# Nanobody changes against a Mor domain protein

A helix-borne histidine, flanked in sequence by another histidine and a leucine, marks this site on a Mor transcription activator domain-containing protein from Aurantiacibacter. All structures and effects on binding described here came from computational prediction, not measurement.

Target sequence: MATPNSFREIADVIGEDNAVRLIEALPTYRERSGRCWSERALLYVPKRISPDHHLAKILGQELADKLAEGFGGEMLKPANARIARRIVRDKLIRRRADDGGASIPDLSRAFHLTERQIRNILRRREVVGHQF

Starting nanobody: QVKLEESGGGLVQAGRSLRLSCAASEHTGILSIMGWFRQAPGKERESVAVINSSGSYISYADSVKGRFTISRDNAKKTLYLQMNSLKPEDTAVYYCAAQDELDPFTFSWGQGTQVTVSS

Numbering is sequential along each chain and follows no antibody scheme. At the start, the binder's CDR3 lay against the target's His54 and nearby leucines, CDR1 and CDR2 reached Tyr44, Met75 and Lys77, and the framework met Tyr29 and Arg30. Each round altered the working design, the best so far.

## Round 1: leucine 102 to tyrosine, phenylalanine 105 to glutamine

With Tyr102 and Gln105, the binder was predicted to lose much of its affinity. In CDR3, Leu102 had rested on the target's His53, and Phe105 had nestled among its Leu22, Ala25, Leu26, His54 and Ile58. No reliable complex emerged. A polar amide probably suited that oily pocket poorly, though Tyr102 may also have contributed.

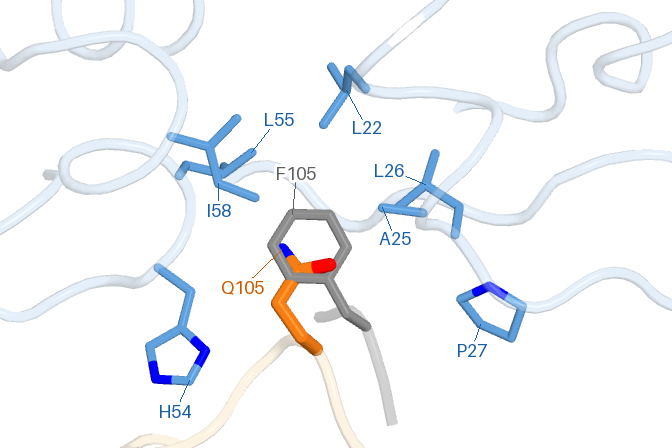
Phenylalanine 105 to glutamine, overlaid on the earlier pose near target Leu22, Leu26 and Ile58, with the old side chain gray, the new orange and the target blue. Throughout, dashed lines are the polar contacts of just the one model drawn; some don't hold up in repeat predictions, and the text doesn't count them.

## Round 2: leucine 102 to arginine, phenylalanine 105 to tyrosine

With Arg102 and Tyr105, modelled binding was far less avid, and the pose became uncertain. Tyrosine kept the ring, but its hydroxyl may have been costly to bury among the target's leucines. The new charge at 102 could not be excluded as a cause.

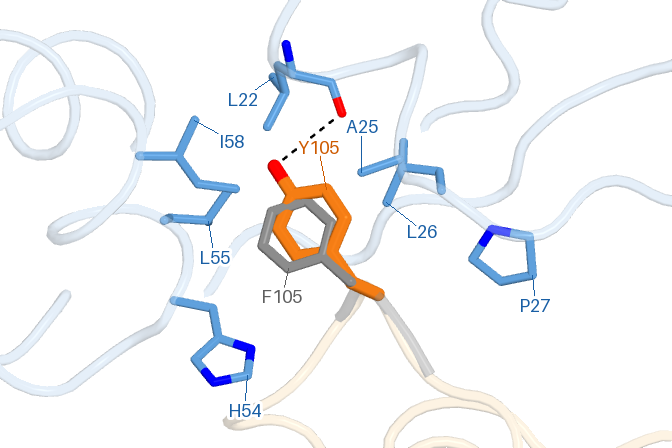
Phenylalanine 105 to tyrosine, beside target Leu22, Leu26 and Ile58.

## Round 3: serine 53 to histidine, phenylalanine 107 to tyrosine

The variant with His53 and Tyr107 showed better predicted binding and became the working design. In CDR3, Tyr107 kept the old ring's contact with the target's Pro27 but left Leu42, which the binder's Val50 now touched. Framework Glu44 gained a salt bridge to the target's Arg30, while Ile33 lost the target's Tyr44. Position 53, in CDR2, made no consistent contact either way. The interface apparently resettled, but neither change could be credited alone.

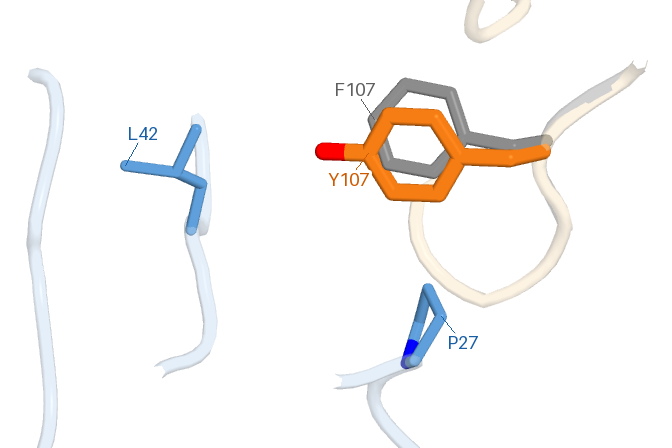
Phenylalanine 107 to tyrosine, beside target Pro27 and Leu42.

## Round 4: serine 59 to threonine, tyrosine 107 to threonine

Introduced together, Thr59 and Thr107 had little effect on computed binding and were not kept. Position 59, in CDR2, still only grazed the target's Lys77. Thr107 traded packing on Pro27 for a hydrogen bond to the target's Tyr29. The binder's Gln99 and Trp109 also engaged Tyr29, while its Ser47 lost contacts with Tyr29 and Arg30, so gains and losses may have cancelled.

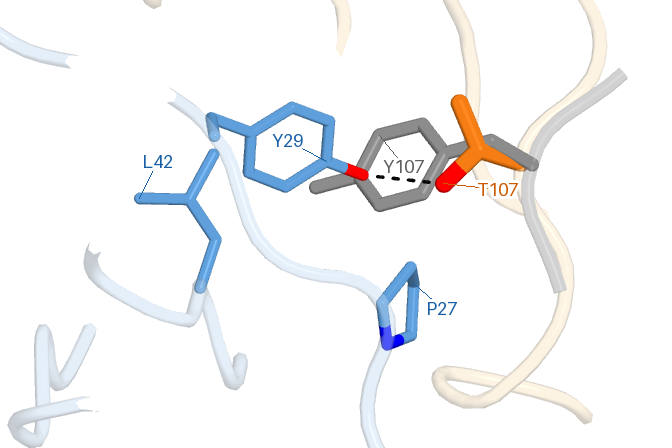
Tyrosine 107 to threonine, beside target Pro27, Tyr29 and Leu42.

## Round 5: isoleucine 33 to threonine, valine 50 to isoleucine

For the variant with Thr33 and Ile50, predicted affinity fell steeply, leaving no trustworthy pose. Ile33 in CDR1 had covered the target's Leu42 and Met75, and Val50 in CDR2 had shared Leu42. Threonine may have been too polar for this patch, or the larger Ile50 may have crowded it.

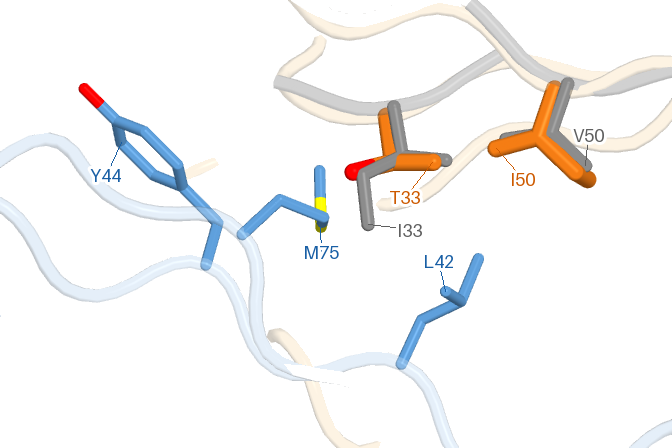
Isoleucine 33 to threonine and valine 50 to isoleucine, beside target Leu42, Tyr44 and Met75.

## Round 6: proline 104 to leucine, threonine 106 to glycine

Carrying Leu104 and Gly106, the binder was expected to bind far more weakly and could not be placed with confidence. Pro104 had fitted against the target's Leu43, His53 and Leu55, whereas Thr106 had only brushed Pro27. Both changes freed the backbone, perhaps loosening CDR3 on either side of Phe105.

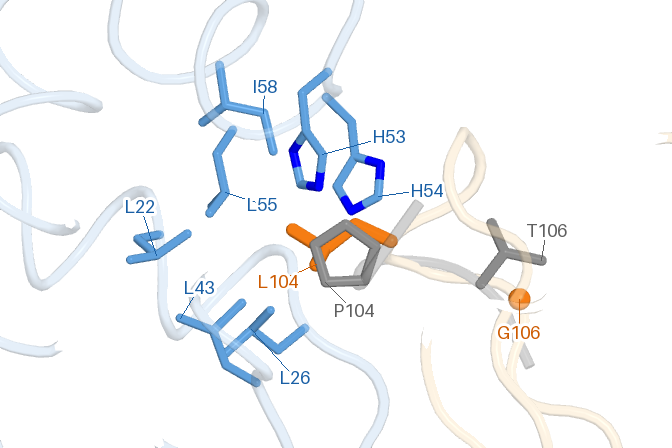
Proline 104 to leucine and threonine 106 to glycine, beside target Leu43, His53 and Leu55.

## Round 7: phenylalanine 105 to serine

With Ser105 alone, predicted binding was much weaker, again without a dependable pose. This isolated the importance of Phe105, whose contacts now included the target's Leu55. A small polar side chain presumably left the hydrophobic pocket unfilled.

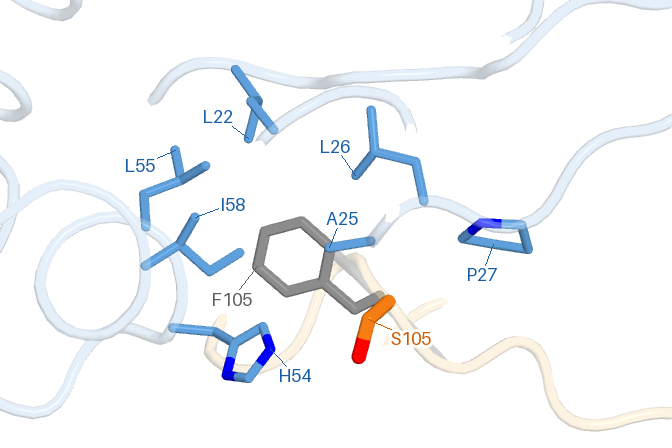
Phenylalanine 105 to serine, beside target Leu22, Leu26, Leu55 and Ile58.

## Round 8: aspartate 103 to asparagine, tyrosine 107 to phenylalanine

The variant with Asn103 and Phe107 showed poorer modelled binding. Like aspartate, Asn103 packed against the target's His54 and hydrogen-bonded to it. Phe107 regained the target's Leu42, Val50 lost it, and Ile33 returned to Tyr44, partly undoing round 3. Either that reversal or the missing charge could have been responsible.

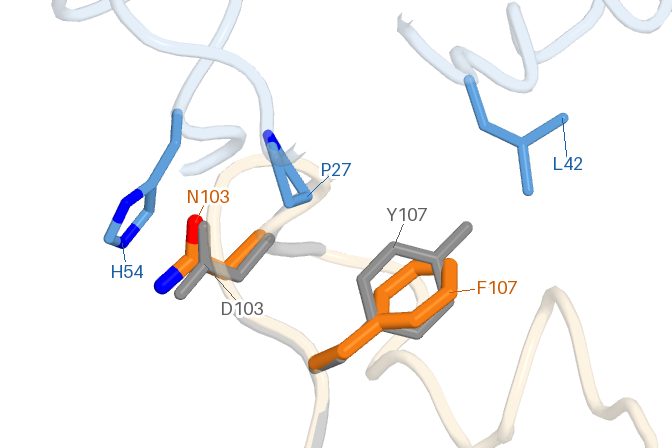
Aspartate 103 to asparagine and tyrosine 107 to phenylalanine, beside target Pro27, Leu42 and His54.

## Round 9: isoleucine 33 to leucine

On its own, Leu33 impaired predicted binding. It touched the target's Leu42 and Met75 just as isoleucine had, so the contacts did not explain the loss. Isoleucine's branching may simply have fitted better.

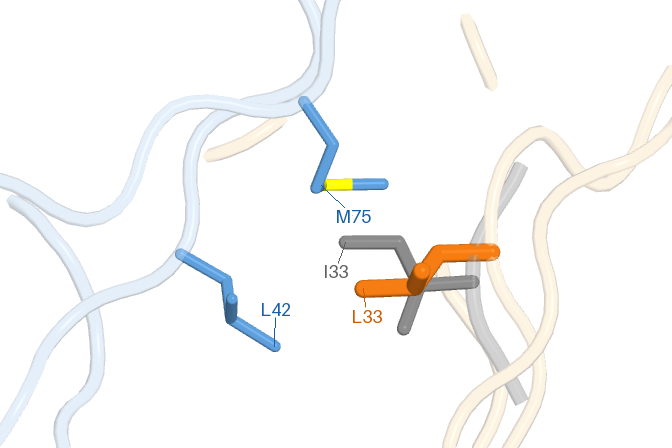
Isoleucine 33 to leucine, beside target Leu42 and Met75.

## Round 10: tyrosine 57 to arginine, phenylalanine 105 to histidine

For the variant with Arg57 and His105, computed affinity dropped sharply and no credible complex formed. Tyr57 in CDR2 had lain on the target's Met75. Putting a charge there and a smaller, polar ring in the leucine pocket plausibly weakened either patch, or both.

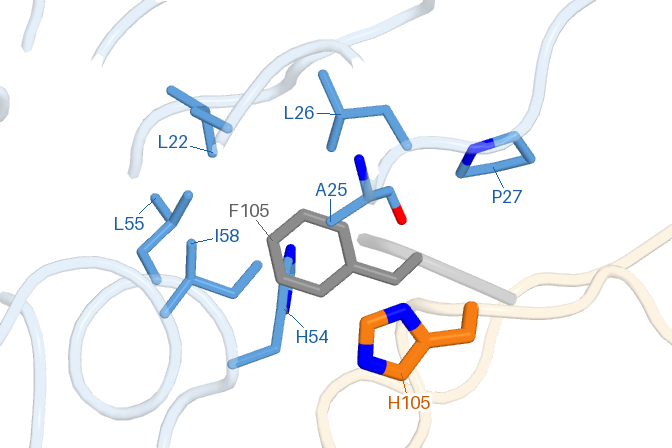
Phenylalanine 105 to histidine, beside target Leu22, Leu26 and Ile58.

## Round 11: glutamate 101 to aspartate, proline 104 to lysine

Given Asp101 and Lys104, the binder was predicted to lose affinity heavily, and its placement was unresolved. Glu101 had bonded to the target's His53 through its backbone, which aspartate could in principle also do. Suspicion therefore fell more on the flexible, charged lysine near the target's Leu43 and Leu55.

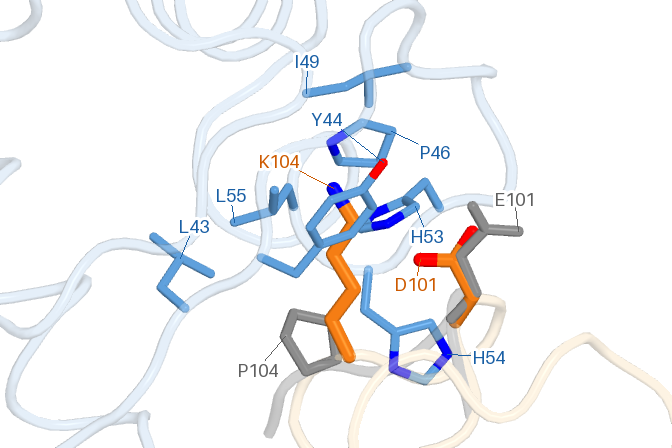
Glutamate 101 to aspartate and proline 104 to lysine, overlaid on the earlier pose near target Leu43, His53 and Leu55.

## Round 12: leucine 102 to valine, aspartate 103 to glycine

With Val102 and Gly103, the binder was expected to bind less avidly. Val102 moved to the target's Asp52, and the backbone pairing with His54 passed from position 102 to Glu101. Gly103 held His54 only through its backbone, and Pro104 lost the target's Leu43 and His53. The loop seemed to have slipped out of register.

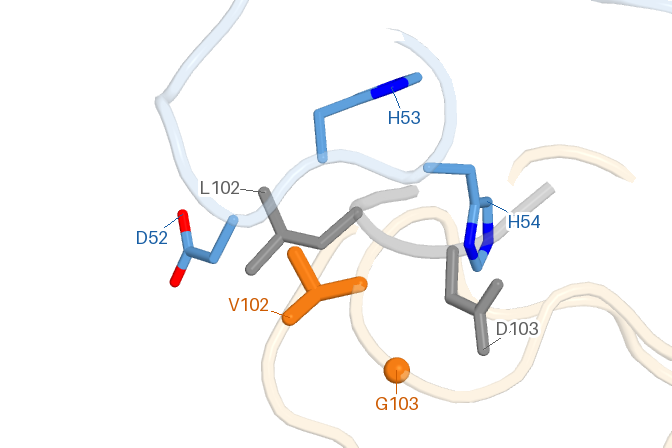
Leucine 102 to valine and aspartate 103 to glycine, beside target Asp52, His53 and His54.

## Round 13: serine 54 to aspartate

The Asp54 variant showed better predicted binding and was carried forward. Neither side chain at this CDR2 position touched the target consistently, so contacts offered no explanation. Long-range attraction to the arginine-rich target was one possibility.

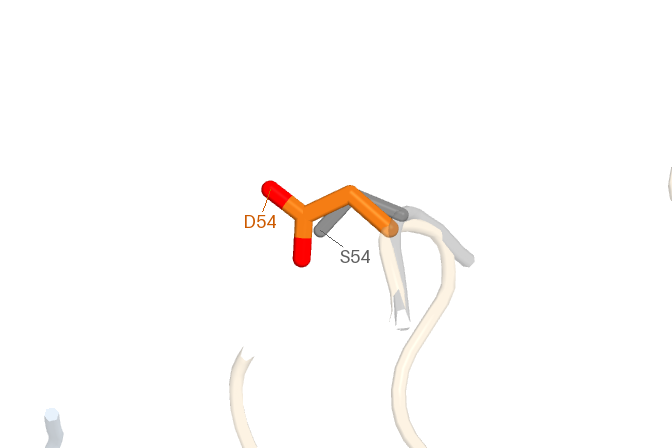
Serine 54 to aspartate, with no target residue near enough to draw.

## Round 14: tyrosine 57 to asparagine

Introduced alone, Asn57 severely impaired modelled binding. Tyrosine had spanned the target's Leu42 and Met75, but asparagine reached only Met75. The binder's Ile33 and Asn52 gained the target's Tyr44, Val50 gained Met75, and Glu101 lost Tyr44. This reshuffling apparently could not replace a broad aromatic face.

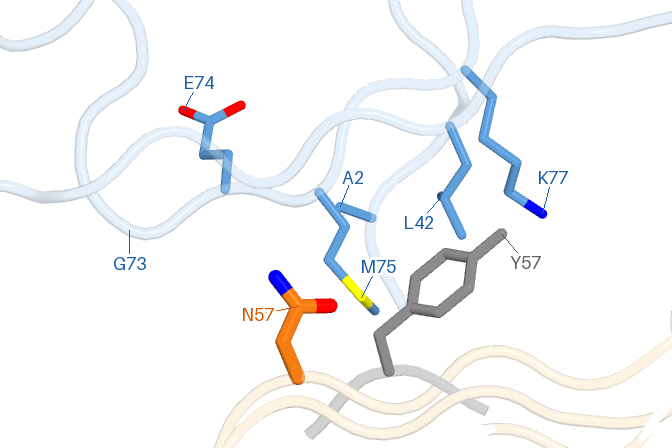
Tyrosine 57 to asparagine, beside target Leu42, Met75 and Lys77.

## Round 15: aspartate 103 to methionine, tyrosine 107 to arginine

For the variant with Met103 and Arg107, predicted affinity fell a long way, with no convincing pose. Methionine lacked the carboxylate that had bonded to the target's His54, and arginine replaced the ring on Pro27 with a positive charge. Either could have been to blame.

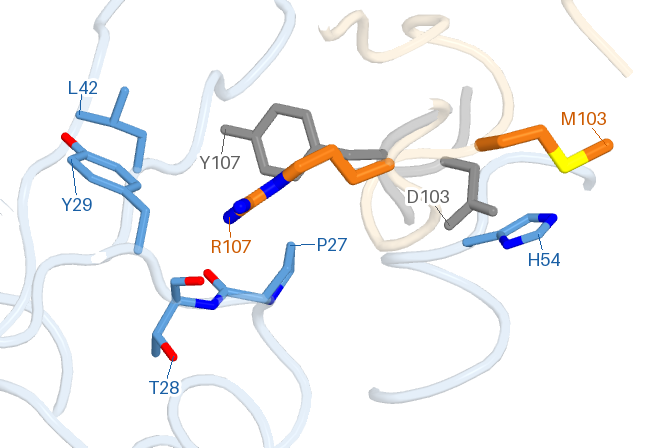
Aspartate 103 to methionine and tyrosine 107 to arginine, overlaid on the earlier pose near target Pro27, Tyr29 and His54.

## Round 16: isoleucine 30 to serine, leucine 102 to glutamine

Carrying Ser30 and Gln102, the binder was predicted to gain affinity, and both were kept. Gln102 gave up packing on the target's His53 but preserved the backbone bond with His54. Position 30, in CDR1, had no lasting contact before or after. The contacts did not account for the gain, though shedding exposed hydrophobic groups may have helped.

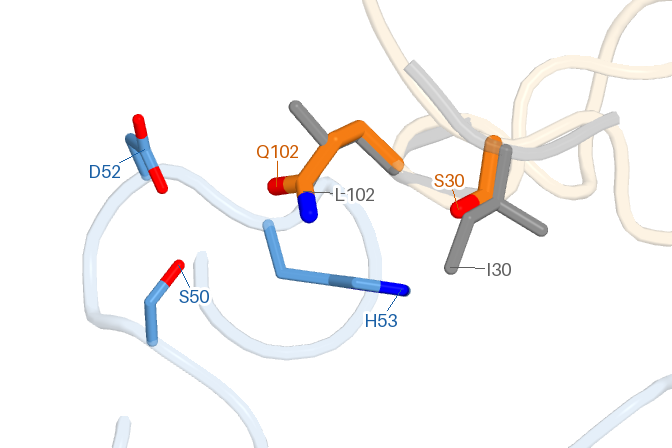
Isoleucine 30 to serine and leucine 102 to glutamine, with target Ser50, Asp52 and His53.

## The final design

The best design combined Ser30, His53, Asp54, Gln102 and Tyr107. Its interface was confidently modelled, with predicted binding far better than at the start.

Final sequence: QVKLEESGGGLVQAGRSLRLSCAASEHTGSLSIMGWFRQAPGKERESVAVINHDGSYISYADSVKGRFTISRDNAKKTLYLQMNSLKPEDTAVYYCAAQDEQDPFTYSWGQGTQVTVSS

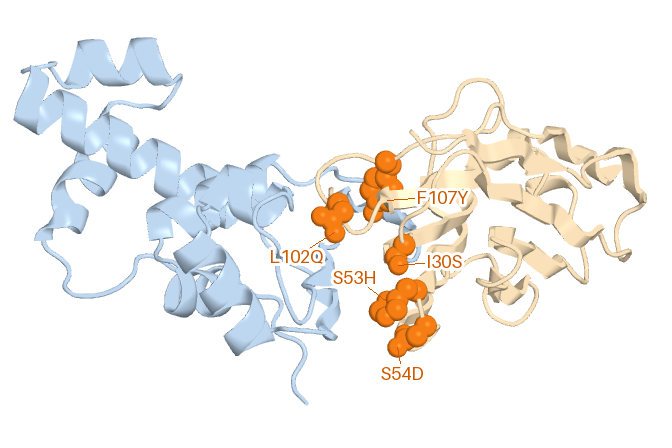
The final complex, target pale blue and binder pale orange, with changed side chains as orange spheres.

## What this target wants

The predictions favored phenylalanine at binder position 105, filling the pocket around the target's Leu22, Leu26, Leu55 and Ile58, with compact, rigid Pro104 beside it. At the target's His54 they favored Asp103 and a backbone bond from position 102, where glutamine served. Over the target's Leu42 and Met75 they favored the hydrophobic surface of Ile33, Val50 and especially Tyr57. Tyrosine at 107 suited the target's Pro27, although a threonine variant scored comparably, and framework Glu44 and Ser47 held the target's Arg30.

The predictions argued against polar replacements at 105 or 57, against loosening CDR3, and against even leucine at 33. The gains left the hydrophobic core intact and came from changes around its edge, several of them in pairs whose separate effects remained unknown.